Nanobody substitutions against lipoprotein LpqH

The target is lipoprotein LpqH from Mycobacteriaceae: MPPGTAQVTINDHALPETHAVKCVPMGSLTAVTTGDSAVGTNAFVSNESALTAKSVNISNLGGFTGSFADGLQGAAGVTLQGYTYTIRGRAEGFDTDNASLRAVGTFTIKVAC

The starting binder is a nanobody, numbered sequentially like the target: DVQLVESGGGLVQAGGSLRLSCAASGFPFRDYRMYWGRQAPGKGREWVSGISGDGSTTAYASSVKGRFTISRDNAKNTLYLQMNNLKPEDTALYYCVKFGYRYIPGIPFRVLIEYWGQGTQVTVSS

Modelled complex:
């Protein structure tokens, strides 16, 4: 993938490629952001030992809002190939348009930093 | 501190009814949508029903639709689940649930976290 691009899939529905990408190193953490706080994703990955996902917030993508938090809810894994992260897992949340409907959201977030 | 305290569970024969309550504190209850979840022995957590903050919108899992009714009283900060025509497969620990943003250790960004109460046991005998 070209640097500065991302592909997000929510519940097997691939969303359009985006260039709204931000990758910020913070010690052993890297903050990986697509879109913005209203419509987008924010993930924290750690390389302190093995490469691991620590959190993923999903805001209003594919009709889903929810999160993964390591040790608390959901599940996620992360791989790095070159400068491209692939963050894949399951988040707990709700249908953004009918938020009384609690849901699980599967996600694949590919971000070329 | 967010607190969710469920009550009203018990042993009931199939076809019977129970009304569950959830006393909520530590947040502005009327501004938050609320959910009921359950966990049967040896199974994962299952969503049962949800309700909007003002009570105007509800949703139900297909397995309970037509038999269970979610409601809320915002003056009393209380969530309810009326369960009618109970079946043995409804046997579970029932939980009051909400979402909220909080910081988690080591992560400098708020994460949307699901809060669950301690649960109230419902046992339906045949």
């Amino acid at each position: 993938m070209p640097p500065g691009t991302a592909q997000v899939t929510i519940n097997d529905h691939a969303l359009p490629e985006t260039h709204a990408v931000k990758c910020v190193p913070m010690g052993s953490l890297t903050a990986v952001t697509t879109g913005d706080s209203a419509v987008g994703t924010n993930a924290f990955v750690s390389n302190e030992s093995a490469l691991t996902a620590k959190s993923v917030n999903i805001s209003n993508l594919g009709g889903f809002t929810g999160s993964f938090a390591d040790g608390l809810q959901g599940a996620a894994g992360v791989t790095l190939q070159g400068y491209t992260y692939t963050i894949r897992g399951r988040a707990e949340g709700f249908d953004t348009d009918n938020a009384s409907l609690r849901a699980v959201g599967t996600f694949t977030i590919k971000v070329a930093c | 501190d967010v607190q969710l305290v469920e009550s009203g569970g018990g042993l009931v024969q199939a076809g019977g009814s129970l009304r569950l309550s959830c006393a909520a504190s530590g947040f502005p209850f009327r501004d938050y949508r609320m959910y009921w979840g359950r966990q049967a022995p040896g199974k994962g957590r299952e969503w049962v029903s949800g309700i909007s903050g003002d009570g105007s919108t509800t949703a139900y899992a297909s397995s309970v639709k037509g038999r269970f009714t979610i409601s809320r009283d915002n003056a009393k900060n209380t969530l309810y689940l009326q369960m009618n025509n109970l079946k043995p497969e409804d046997t579970a620990l029932y939980y009051c649930v909400k979402f909220g943003y909080r910081y988690i250790p080591g992560i400098p960004f708020r994460v949307l976290i699901e809060y669950w109460g301690q649960g109230t046991q419902v046992t339906v005998s045949s």

All structures and binding effects described here are predicted, and none has been measured.

What happens with serine in place of the binder's Tyr35 and aspartate in place of Leu112? The pair is predicted to be very damaging. Tyr35, in CDR1, hydrogen-bonds to the backbone of target Ala99. Leu112, in CDR3, rests against target Thr65 and Gly66 and makes backbone hydrogen bonds to Asn57, Ser67 and Gln73. The variant has no reliable pose, perhaps because both sites lose nonpolar bulk. The starting design remains the running best.

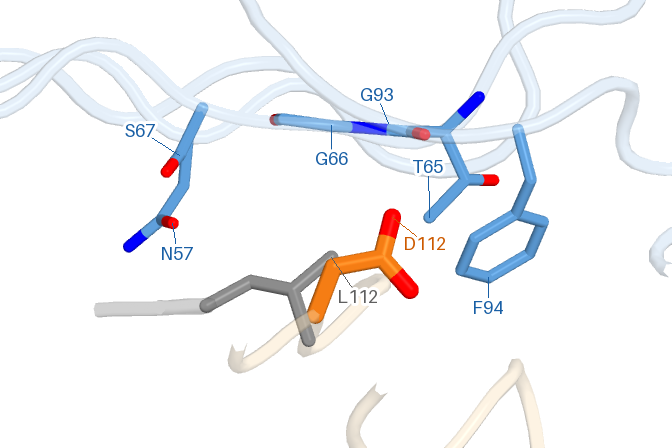
Aspartate in place of binder Leu112, overlaid on the earlier pose near target Thr65 and Gly66, with the old side chain gray, the new one orange and target residues blue. Throughout, dashed lines are the polar contacts of just the one model drawn; the text goes by what most predictions agree on, which may be fewer bonds.

How does the binder fare with aspartate in place of Arg33 and tyrosine in place of Leu112? These substitutions are expected to reduce affinity sharply. Arg33, in CDR1, lies against target Ala99. The variant cannot be placed with confidence, so the charge reversal and the bulky ring are only possible causes.

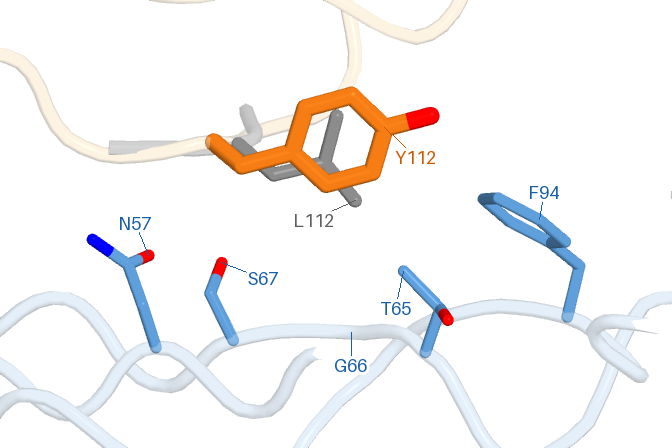
Tyrosine in place of binder Leu112, near target Thr65, Gly66 and Phe94.

What about lysine in place of Phe109 and phenylalanine in place of Leu112, both in CDR3? This round is predicted to be highly damaging. Phe109 touches target Asn42 and Phe44, whereas lysine keeps only Phe44. Phe112 preserves the backbone bonds but trades target Thr65 for Phe94. Either change in packing could be costly.

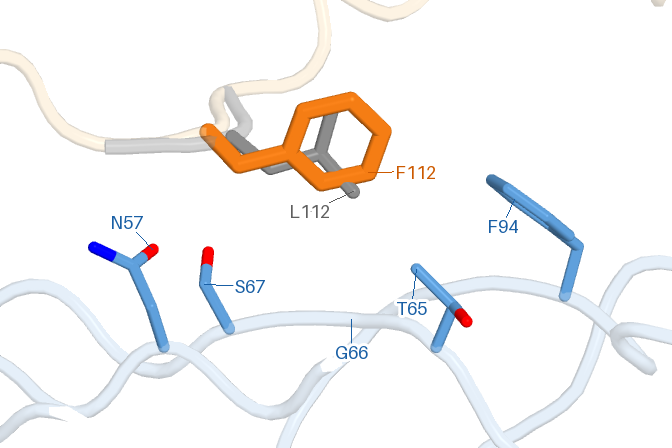
Phenylalanine in place of binder Leu112, beside target Thr65, Gly66 and Phe94.

What follows from aspartate in place of the binder's Tyr35 and tyrosine in place of Phe99? Affinity is expected to be greatly reduced. Tyr35 leans on target Ser100 and Arg102, while Phe99, in CDR3, meets target Glu92, Gly93, Phe94 and Arg102. No dependable pose emerges; removing one ring and adding a hydroxyl to the other may upset this shared patch.

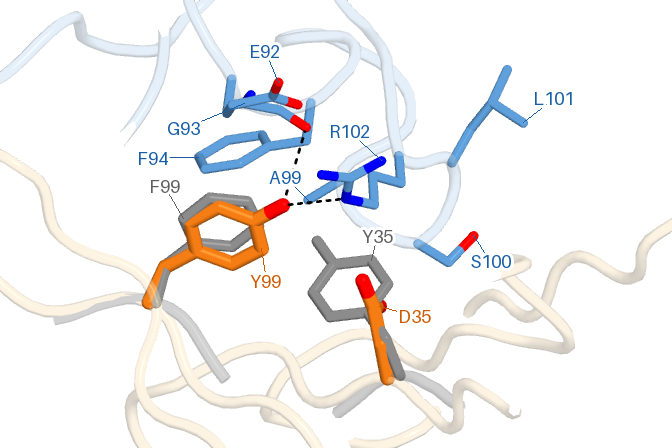
Aspartate and tyrosine in place of binder Tyr35 and Phe99, near target Phe94, Ala99 and Arg102.

How do serine in place of the binder's Thr57 and proline in place of Val111 perform? Together they are predicted to be severely damaging. Ser57, in CDR2, keeps the backbone bond to target Ser100 and adds a hydrogen bond to Asn98. Pro111 settles against target Ala69, which valine only grazes. Despite these and other gains, binder Ile107 loses target Leu29 and Phe44, suggesting that proline's constrained backbone may reshape CDR3.

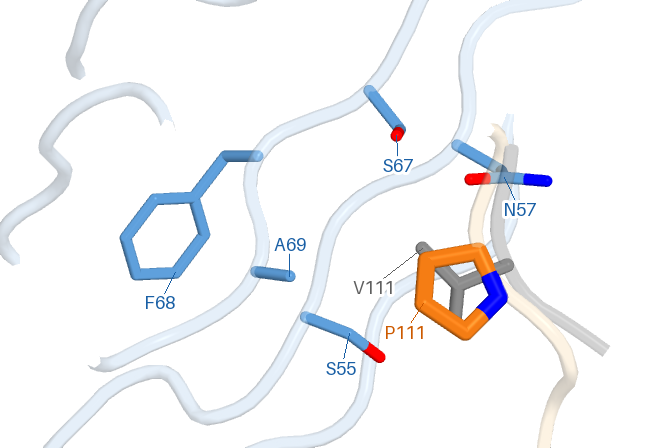
Proline in place of binder Val111, near target Ser55, Ser67 and Ala69.

What is the effect of methionine in place of the binder's Arg33 and histidine in place of Glu114? They are expected to reduce affinity substantially. Met33 still touches target Ala99. His114, in CDR3, avoids glutamate's like-charge encounter with target Glu92 but gives up its salt bridge to target Arg102. Binder Ser52 and Thr57 also lose their backbone bonds to target Ser100, so the cost may be spread across loops.

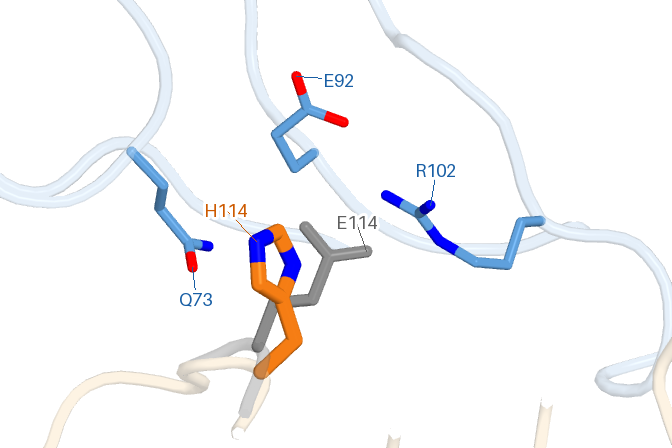
Histidine in place of binder Glu114, with target Gln73, Glu92 and Arg102.

What if the binder has isoleucine in place of Phe99 and serine in place of Arg110? The combination is predicted to be damaging. Ser110 retains the backbone bond to target Asn57, but Ile99 only brushes target Phe94, leaving the rest of the ring's contacts unmade. A branched side chain probably covers this surface less well than a flat ring.

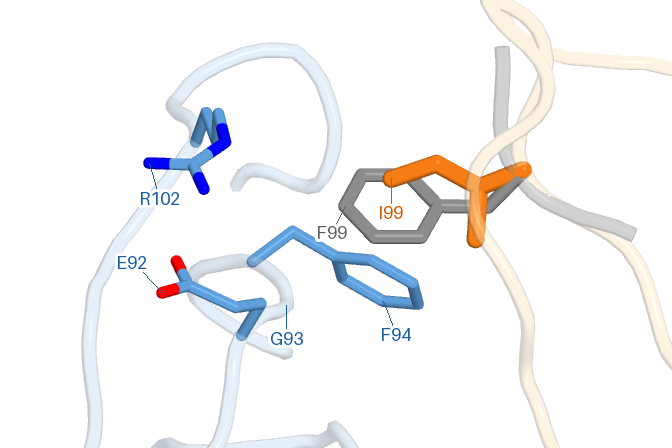
Isoleucine in place of binder Phe99, facing target Glu92, Gly93, Phe94 and Arg102.

How does the binder respond to threonine in place of Gly50 and arginine in place of Leu112? A large reduction in affinity is expected. Gly50, in CDR2, has only marginal contact with target Ser100. Threonine might crowd that spot, and arginine might suit leucine's site at target Thr65 and Gly66 poorly, but there is no trustworthy pose to check.

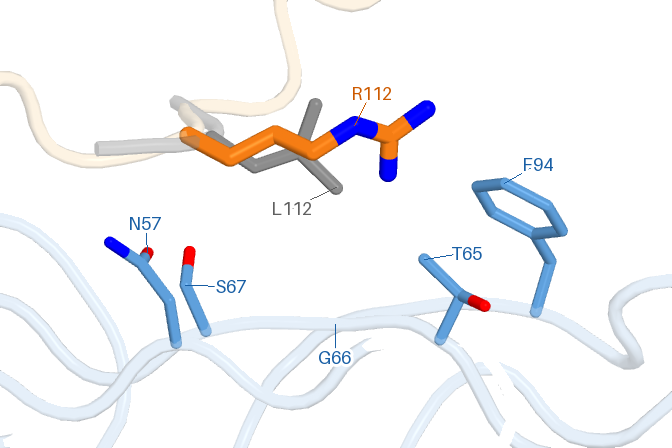
Arginine in place of binder Leu112, near target Asn57, Thr65 and Gly66.

What comes of aspartate in place of Ile104 and threonine in place of Phe109, both in CDR3? They are predicted to be strongly damaging. Ile104 skims target Leu72 and its surroundings, while aspartate finds no lasting partner. Thr109 keeps target Phe44 but loses Asn42, and binder Leu112 loses its bond to target Asn57. New contacts elsewhere apparently cannot make up for a less hydrophobic loop.

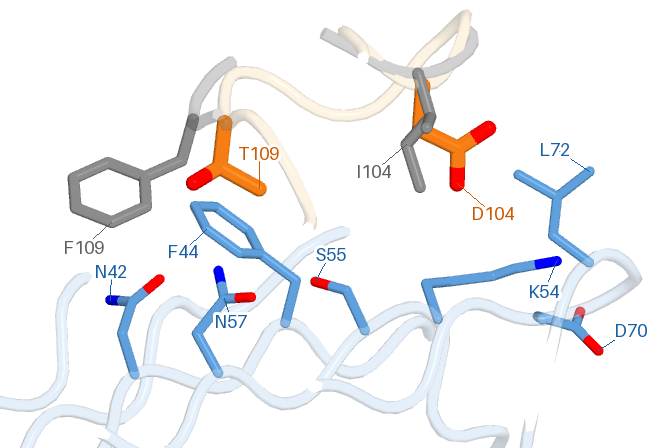
Aspartate and threonine in place of binder Ile104 and Phe109, near target Asn42, Phe44 and Leu72.

And glycine in place of the binder's Ile107, with arginine in place of Phe109? This pairing is expected to reduce affinity markedly. Ile107 nestles against target Leu29, Phe44 and Lys54, sharing Phe44 with binder Phe109. The variant has no convincing placement, plausibly because this greasy patch loses nonpolar partners. The running best is still the starting design.

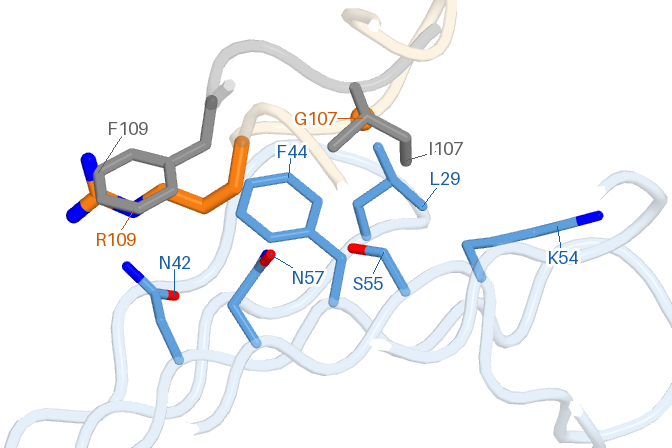
Glycine and arginine in place of binder Ile107 and Phe109, near target Leu29, Phe44 and Lys54.

What do asparagine in place of the binder's own Arg102 and leucine in place of Ile113 bring? They are predicted to be advantageous, and both enter the running best. In CDR3, Asn102 drops arginine's faint contact with target Leu72, while Leu113, like isoleucine, only grazes target Ala69, Leu72 and Gln73. Binder Pro108 loses target Met26. These contacts do not explain the gain.

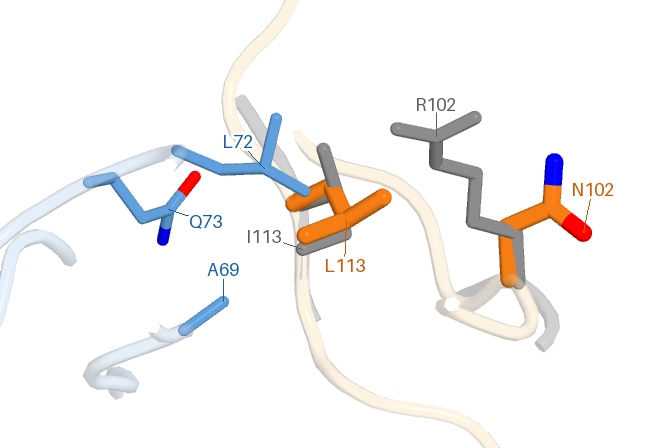
Asparagine and leucine in place of binder Arg102 and Ile113, near target Ala69, Leu72 and Gln73.

How does this running best take glutamate in place of Arg110 and valine in place of Leu112? The substitutions are predicted to be very damaging. Glu110 loses the backbone bond to target Asn57 that both arginine and serine make. Val112 keeps its backbone bonds but no longer reaches target Thr65, probably because it is shorter.

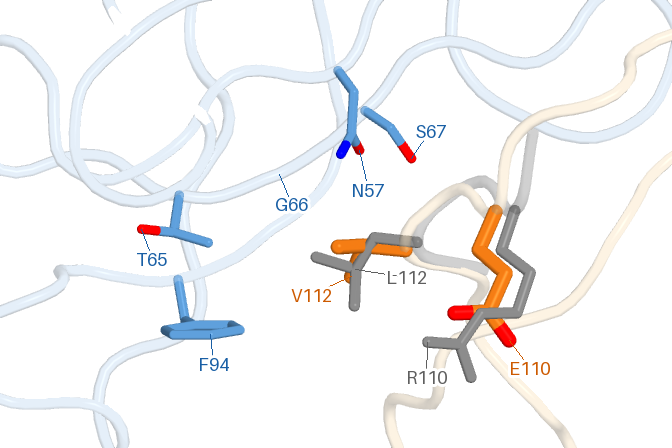
Glutamate and valine in place of binder Arg110 and Leu112, beside target Asn57, Thr65 and Gly66.

What results from methionine in place of the binder's Ile107 and histidine in place of Glu114? They are expected to reduce affinity steeply. The pose is uncertain, but flexible methionine may fit target Leu29 and Phe44 less snugly, and histidine presumably forfeits the salt bridge to target Arg102 again.

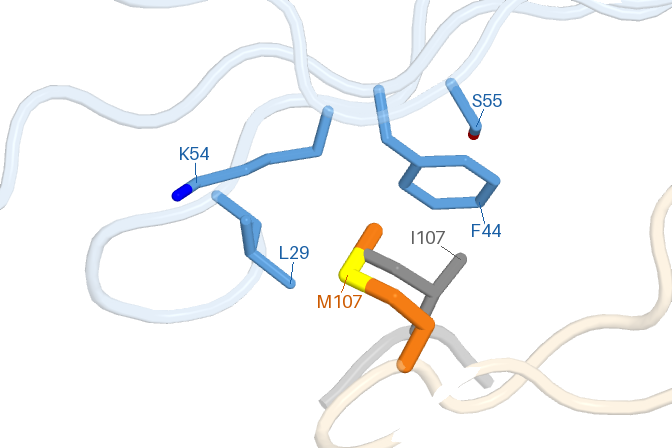
Methionine in place of binder Ile107, near target Leu29, Phe44 and Lys54.

What about threonine in place of the binder's Ser52 and phenylalanine in place of Ile107? This round is predicted to be highly damaging. Phe107 keeps isoleucine's partners and adds target Ser55, but binder positions 52 and 57 both lose their backbone bonds to target Ser100. The cause could be a disturbed CDR2 or an oversized ring.

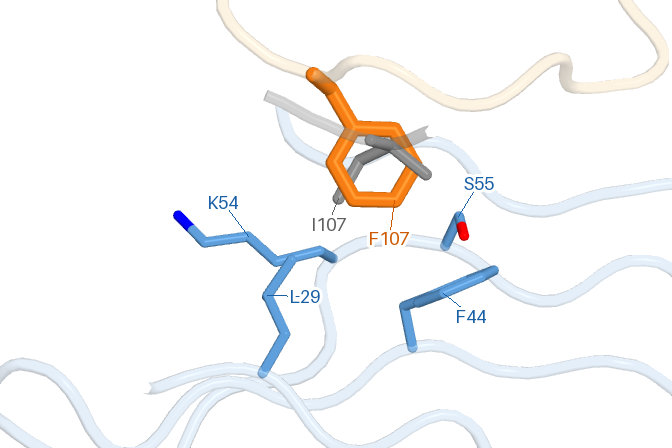
Phenylalanine in place of binder Ile107, with target Leu29, Phe44, Lys54 and Ser55.

Where do proline in place of the binder's Thr58 and leucine in place of Val111 lead? Greatly reduced affinity is expected. Thr58 scarcely meets target Ser100, and Val111 sits loosely near target Ser67 and Ala69. With the variant's pose unresolved, such light contacts explain little, though altered loop shapes are a possibility.

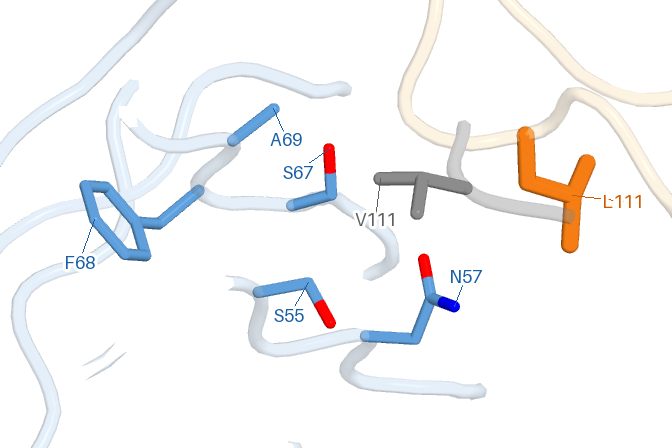
Leucine in place of binder Val111, overlaid on the earlier pose near target Ser55, Ser67 and Ala69.

What happens with arginine in place of the binder's Tyr35 and aspartate in place of Gly50? The pair is predicted to be damaging and is not kept. Arg35 hydrogen-bonds to the backbone of target Gly93 instead of Ala99, while Asp50 finds no stable target contact. Binder Arg33 shifts from target Ala99 to Asn98, framework Trp47 shifts from target Arg102 to Ala103, and binder Ser52 loses its bond to target Ser100. This rearrangement seems to fit less well.

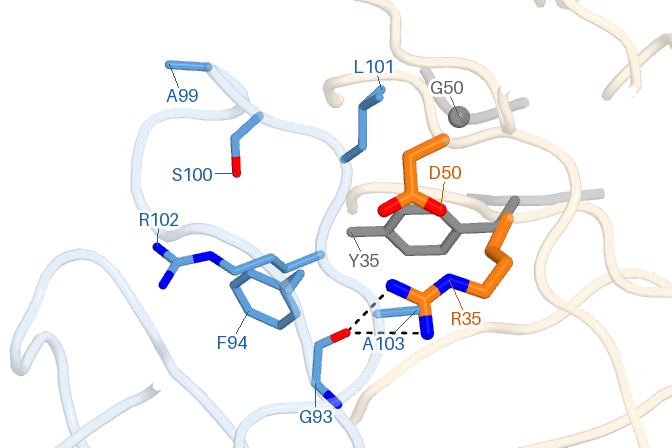
Arginine and aspartate in place of binder Tyr35 and Gly50, near target Gly93, Ala99, Ser100 and Ala103.

What happens with isoleucine in place of the binder's Arg33 and arginine in place of Tyr35? They are expected to enhance affinity, and both join the running best. Ile33 touches target Phe94 and Ala99, as Arg33 does by this stage. Arg35 again bonds to the backbone of target Gly93, and it lies against target Arg102 despite their like charges. Backbone bonds to target Ser100 pass from binder Ser52 and Thr57 to Thr58 and Ala59, and Thr57 gains a hydrogen bond to target Asn98. Since Arg35 also appears in a damaging pair, its value probably depends on its neighbours; removing the positive charge at position 33 may help accommodate it.

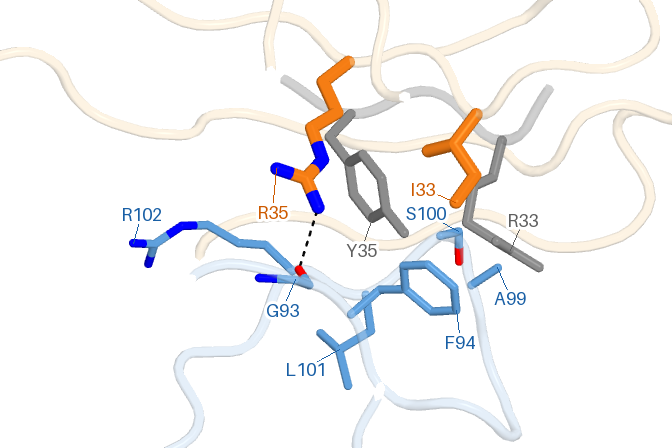
Isoleucine and arginine in place of binder Arg33 and Tyr35, near target Gly93, Phe94, Ala99 and Arg102.

The overall best design carries Ile33, Arg35, Asn102 and Leu113, has a confidently modelled interface, and is predicted to be far better than the start: DVQLVESGGGLVQAGGSLRLSCAASGFPFRDYIMRWGRQAPGKGREWVSGISGDGSTTAYASSVKGRFTISRDNAKNTLYLQMNNLKPEDTALYYCVKFGYNYIPGIPFRVLLEYWGQGTQVTVSS

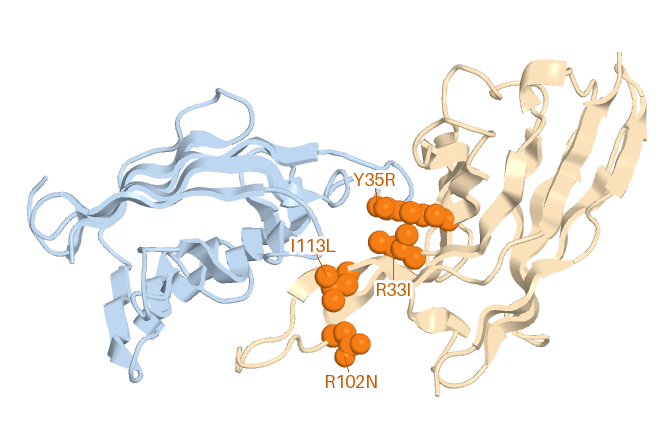
The whole final complex, with the target pale blue, the binder pale orange and side chains that differ from the start as orange spheres.

The predictions favor a binder whose CDR3 lays nonpolar side chains across the target's strands: Ile107, Pro108 and Phe109 around target Phe44, and Leu112 over target Thr65 and Gly66. Backbone hydrogen bonds from binder positions 110, 112 and 114 tie this loop to target Asn57, Ser67 and Gln73. For the target stretch from Glu92 to Arg102, they favor the binder's aromatic Phe99, nonpolar Ile33 paired with hydrogen-bonding Arg35, and a CDR2 backbone that holds target Ser100, with framework Trp47 alongside.

Because substitutions come in pairs, advice on any single position is tentative. The predictions disfavor polar or charged replacements for binder Phe109, small polar residues at 35, histidine in place of Glu114, and every tested departure from Gly50, Ile107, Val111 and Leu112, even where the replacement is also hydrophobic.